Designing a minibinder against FabZ

The surface this binder covers on FabZ, the 3-hydroxyacyl-[acyl-carrier-protein] dehydratase of Nitrobacter winogradskyi, runs from a largely hydrophobic patch of loops and short helices to the exposed edge of a sheet. The 71-residue binder meets it with its first and third helices and two strands. All structures here are models, and every effect on binding is predicted from them rather than measured.

Target sequence: MESPVRFEHVDIATILKTLPHRYPFLLIDRVLNIRADHSGIGVKNVTFNEPAFQGHFPERPVYPGVLMIEGMAQTAGVIGIMSVEGTEKPRAVYFLTIDKCKFRKPVMPGDIVEYHMRSIGRRKTMWWFHGDAKVNGTIVAEADVGAMLTD

Starting binder: SIDEDLFEMIDFKYLIAKAPKKKDKDGFPVPTEEAAKELIKIGKEFKKKVSTEYFKNIGEGYIKVYKSLLN

The first candidate is P29T, in the binder's second strand, where proline rests on target W128 and makes a backbone hydrogen bond to it. The change seems to help predicted binding and gives a new working design. Threonine keeps the bond and leans on target T97, while binder K21 loses its salt bridge to target D99. Threonine's liking for strands may contribute.

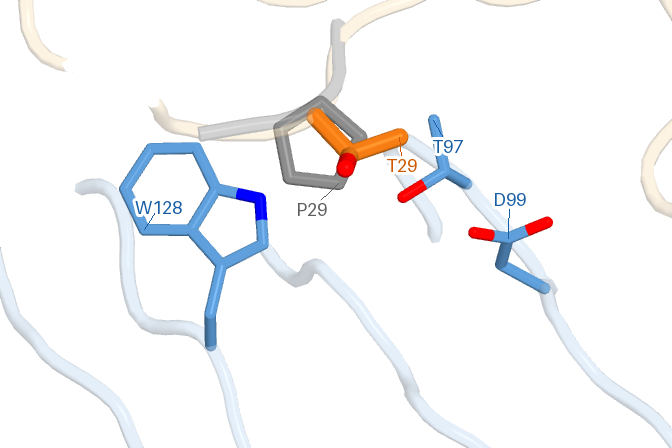
P29T beside target T97, D99 and W128, with the old side chain gray, the new one orange and target residues blue. Each close-up shows one of several predicted models, with close polar atoms joined by dashes; the discussion ignores those that don't recur across predictions.

Next is F7Y in the first helix, where phenylalanine lies against target A52, G55 and H56. Predicted affinity probably stays level, so F7 remains. Tyrosine hydrogen bonds to the backbone of all three, perhaps only repaying the cost of taking those groups out of water.

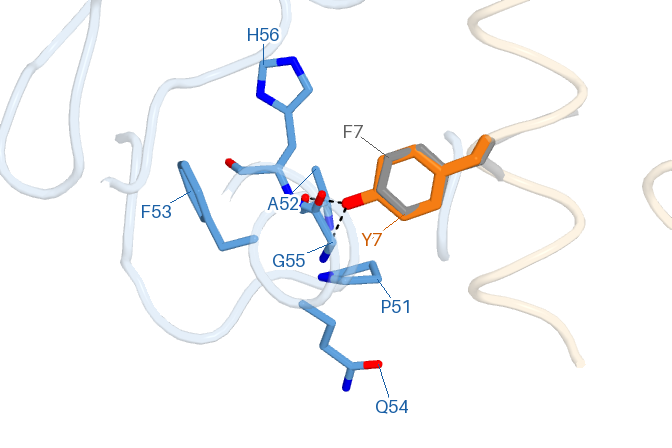
F7Y with target residues P51 through H56.

D24E, F28E and Y62L come together. In the binder's strands, D24 pairs with target R123 and F28 covers target G121 and W128; in the third helix, Y62 touches target Y94 and F95 and bonds to the F95 backbone. Predicted engagement wanes sharply, and the candidate is dropped. It cannot be placed reliably on the target, so there are no new contacts to read. Losing two aromatic rings may be too much, but no single change can be blamed.

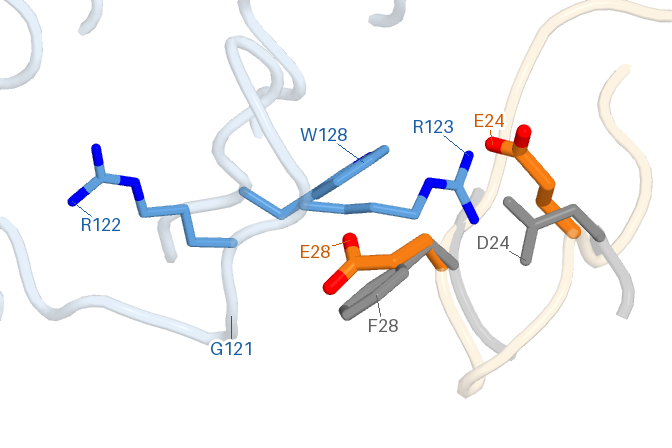
F28E and D24E, laid onto the earlier pose, near target G121, R123 and W128.

Another candidate combines I10V, P31A and Y54F. Binder I10 sits against target P64, V66 and L67, and P31 against target L96 and T97. Y54, in the third helix, touches target R22, P24 and F25 and bonds to the R22 backbone. The set seems to hurt predicted binding and is discarded. Valine reaches only L67, alanine just grazes T97, and phenylalanine lies on target H21 and F25 without the bond. Thinner hydrophobic packing is a plausible cause.

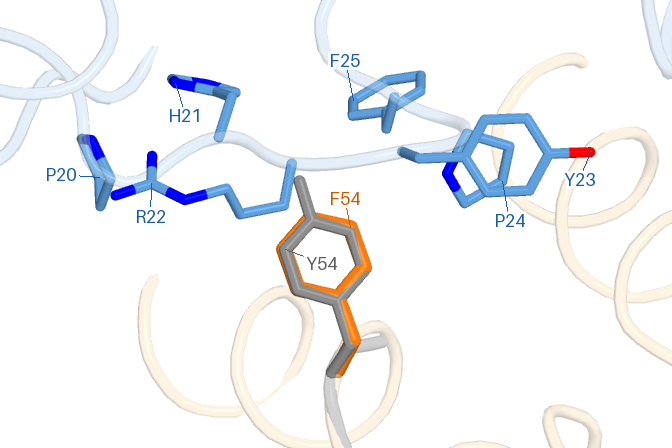
Y54F with target residues P20 through F25.

Y14R, A17K and Y62N alter two first-helix residues, which touch target V66 and I98 respectively, and the tyrosine over target Y94 and F95. Predicted affinity probably holds steady, and none is kept. Arginine still meets V66, lysine reaches I98 and target C101, and asparagine retains only Y94. Gains elsewhere, including a hydrogen bond from binder D3 to target Y23, may offset what position 62 loses.

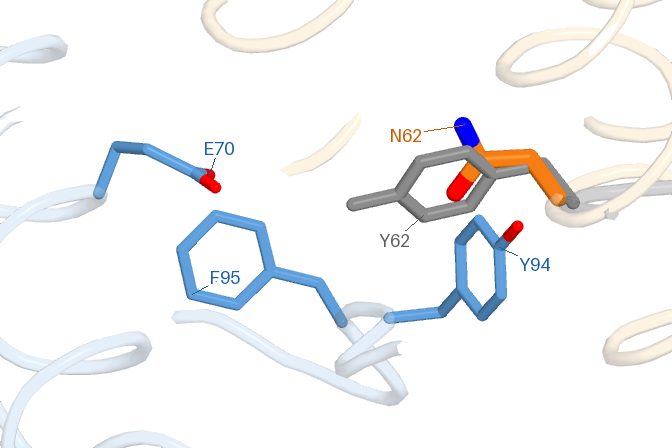
Y62N near target E70, Y94 and F95.

Then come D3R, K13V and F28A. Binder D3 touches target Q54, K13 lies across target F25, V66 and F95 while pairing with target E70, and F28 covers target G121 and W128. Predicted engagement intensifies, and all three enter the working design. Arginine adds a bond to the Q54 backbone, valine sits on V66 and F95, and alanine keeps W128. Such greasy surroundings may suit valine better than lysine, even without the salt bridge, though the credit cannot be divided.

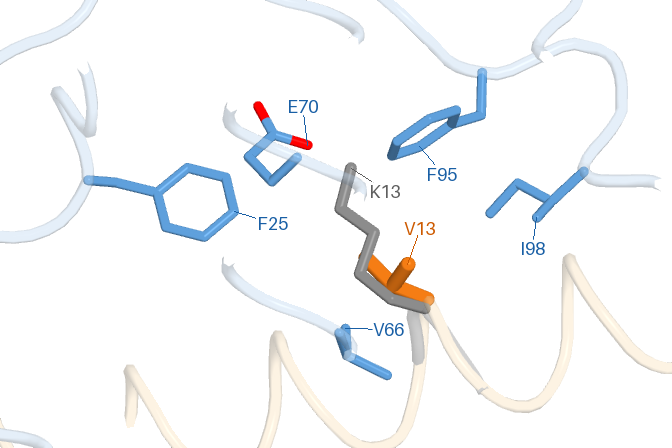
K13V among target F25, V66, E70, F95 and I98.

A17G, T29S and Y54F affect the alanine on target I98, the threonine by target T97 and W128, and the tyrosine bonded to target R22. Together they seem not to matter for predicted binding and are left behind. Glycine nearly loses I98 and phenylalanine loses the R22 bond, but serine adds hydrogen bonds to T97 and target D99. These may cancel, or the Y54 hydroxyl may simply matter little.

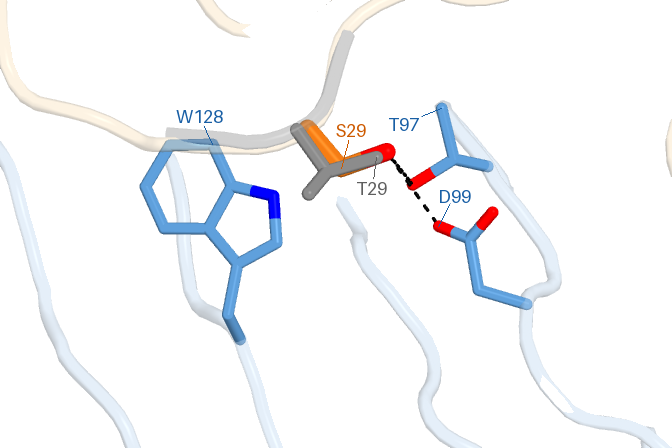
T29S beside target T97, D99 and W128.

A28H and T29P change neighbors in the second strand, where alanine touches target W128 and threonine bonds to its backbone and touches target T97. Predicted affinity probably rises, and both are carried forward. Histidine spans target I120 and W128, proline contacts T97 and W128 with the backbone bond intact, and binder K21 regains its salt bridge to target D99. Since proline alone fared worse than threonine earlier, the histidine or the altered context probably accounts for the gain.

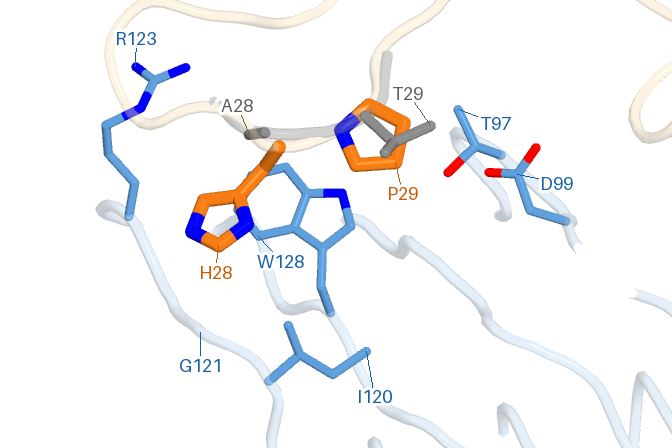
T29P and A28H near target T97, D99, I120, R123 and W128.

I16T and D26E involve a first-helix isoleucine on target F95 and a loop aspartate paired with target R123. Predicted engagement wanes, so neither stays. Threonine still touches F95 but is more polar, and glutamate lies against R123 without a salt bridge. Either could be responsible, since a longer acid need not preserve an ion pair's geometry.

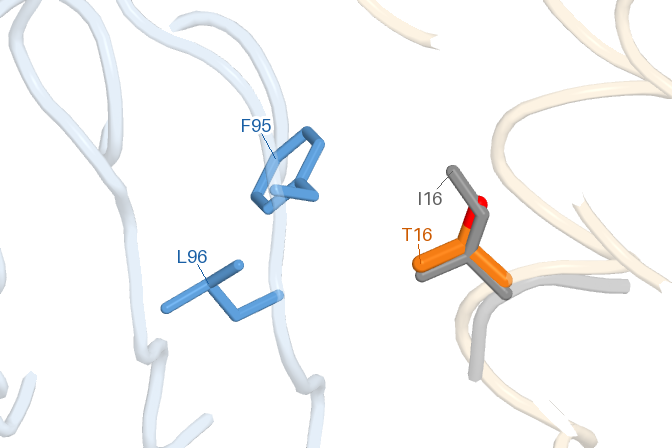
I16T beside target F95 and L96.

K21S replaces the first-strand lysine that lies along target T97 and D99 and pairs with the latter. It seems to make no difference to predicted binding, and lysine stays. Serine hardly reaches either residue, which suggests that this salt bridge is worth little.

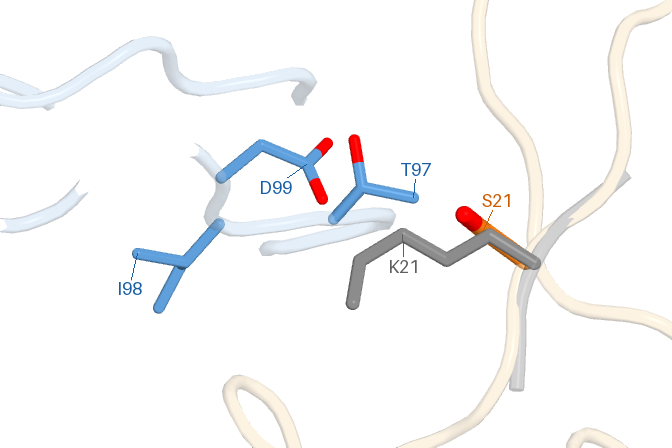
K21S facing target T97, I98 and D99.

L69Y alters the end of the third helix, where leucine rests on target L96. Predicted affinity probably sinks, and leucine is retained. Tyrosine finds no lasting contact with the target, so the larger ring presumably cannot fit where the leucine did.

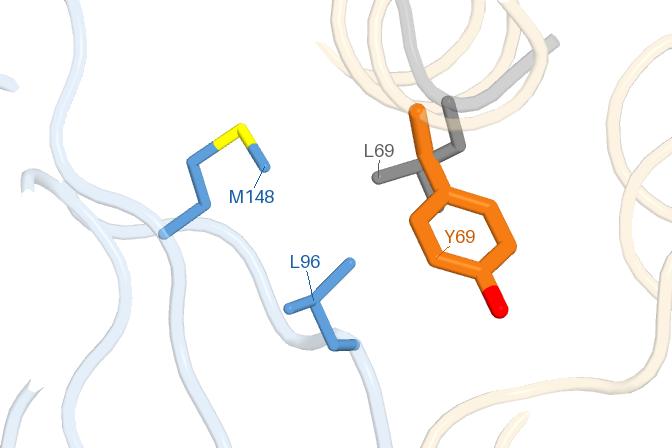
L69Y near target L96 and M148.

Y62F removes only the hydroxyl from the ring that covers target Y94 and F95 and bonds to the F95 backbone. Predicted engagement weakens, and the working design stands. Phenylalanine keeps both packing contacts, so the lost hydrogen bond is the likely cost. Asparagine also lacked that bond without a net penalty, but its companion changes may have compensated.

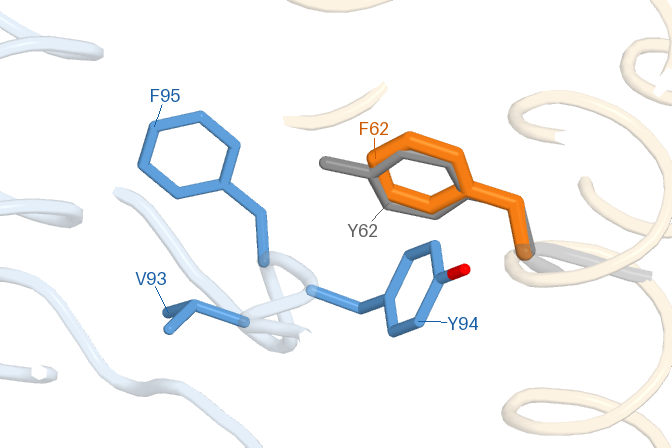
Y62F against target V93, Y94 and F95.

F7M and Y66K pair a phenylalanine that now only brushes target A52 and P64 with a third-helix tyrosine bonded to the target F95 backbone. They seem to hurt predicted binding and are set aside. Methionine skims target H56, while lysine bonds to the backbone of both F95 and target L96. Placing a charge beside these hydrophobic residues may cost more than the extra bond returns, though methionine could share the blame.

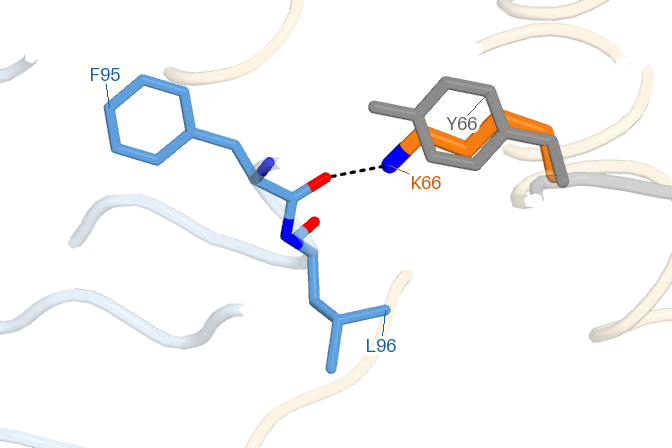
Y66K beside target F95 and L96.

S68A changes a third-helix serine in faint contact with target M148. Predicted affinity probably stays where it was, and serine remains. Alanine makes no persistent contact, as one might expect of a position at the rim.

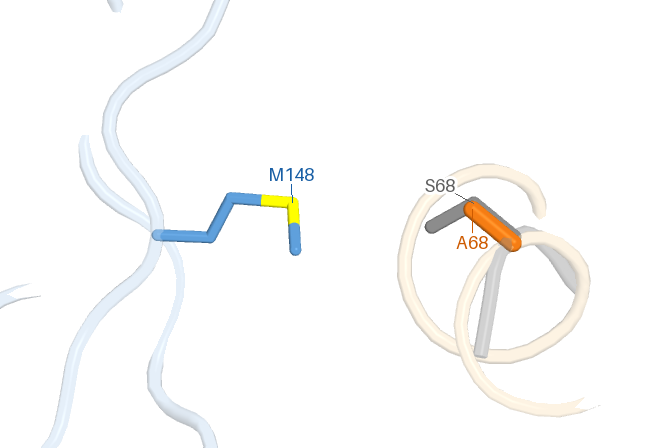
S68A near target M148.

Y66R revisits the tyrosine bonded to the target F95 backbone, this time alone. Predicted engagement declines, and tyrosine is kept. Like lysine, arginine bonds to the backbone of target F95 and L96. The shared result suggests that this site prefers a neutral ring to a flexible cation, even one making more hydrogen bonds.

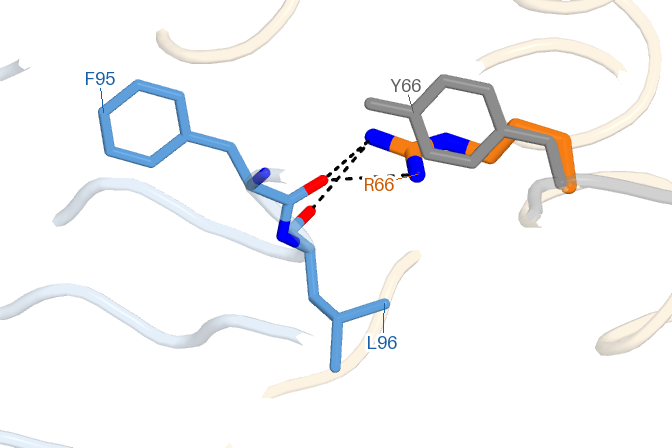
Y66R beside target F95 and L96.

I10A, V13A and A17P all fall on the first helix, where I10 meets target P64, V66 and L67, V13 meets target V66 and F95, and A17 meets target I98. They seem to hurt predicted binding severely and are not adopted. A10 scarcely reaches V66, A13 keeps only F95, and proline still touches I98. The alanines probably hollow out the hydrophobic contact, and proline may also distort the helix.

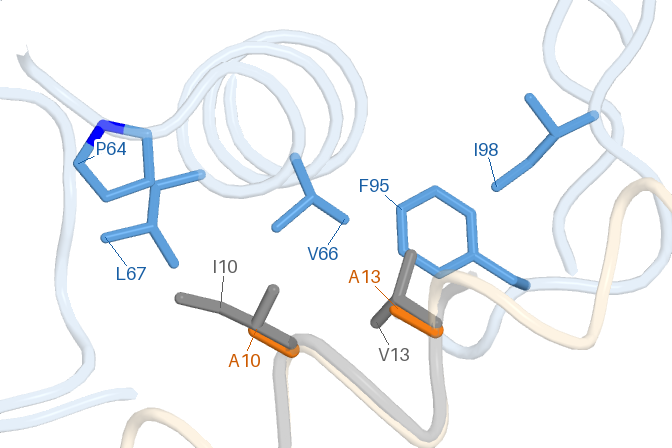
V13A and I10A opposite target P64, V66, L67, F95 and I98.

The best design overall is the one reached with A28H and T29P. It differs from the start by D3R, K13V and F28H, has a confidently modelled interface, and is predicted to bind far better.

Final binder: SIREDLFEMIDFVYLIAKAPKKKDKDGHPVPTEEAAKELIKIGKEFKKKVSTEYFKNIGEGYIKVYKSLLN

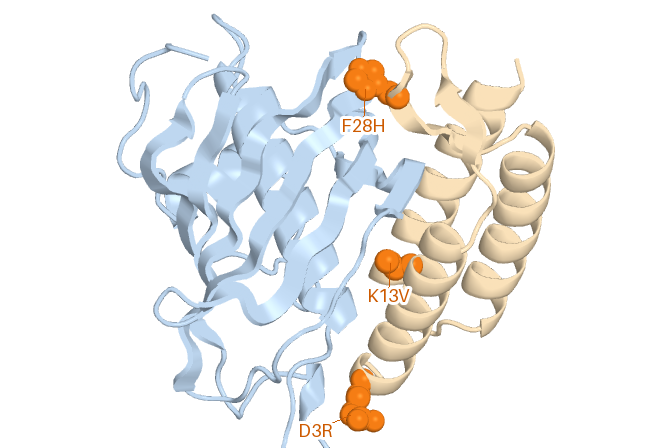
The final complex, with the target pale blue, the binder pale orange and side chains that differ from the start as orange spheres.

For this target, the predictions favor branched hydrophobic side chains at binder positions 10, 13 and 16, covering target P64, V66, L67 and F95, although those positions were only changed alongside others. The clearest evidence is in the third helix, where binder positions 62 and 66 do best as tyrosines bonded to the target F95 backbone, and position 69 as a leucine on target L96. The best combination also has binder R3 bonding to target Q54 and H56, binder H28 and P29 against target W128, and aspartates at binder positions 24 and 26 paired with target R123.

Binder positions 7, 21 and 68 each tolerate the single substitution tried. The predictions argue against shrinking the first helix's hydrophobic face, putting a positive charge at binder position 66, or placing a bulky ring at 69. Extra hydrogen bonds alone do not reliably improve predicted binding here, and some salt bridges appear dispensable.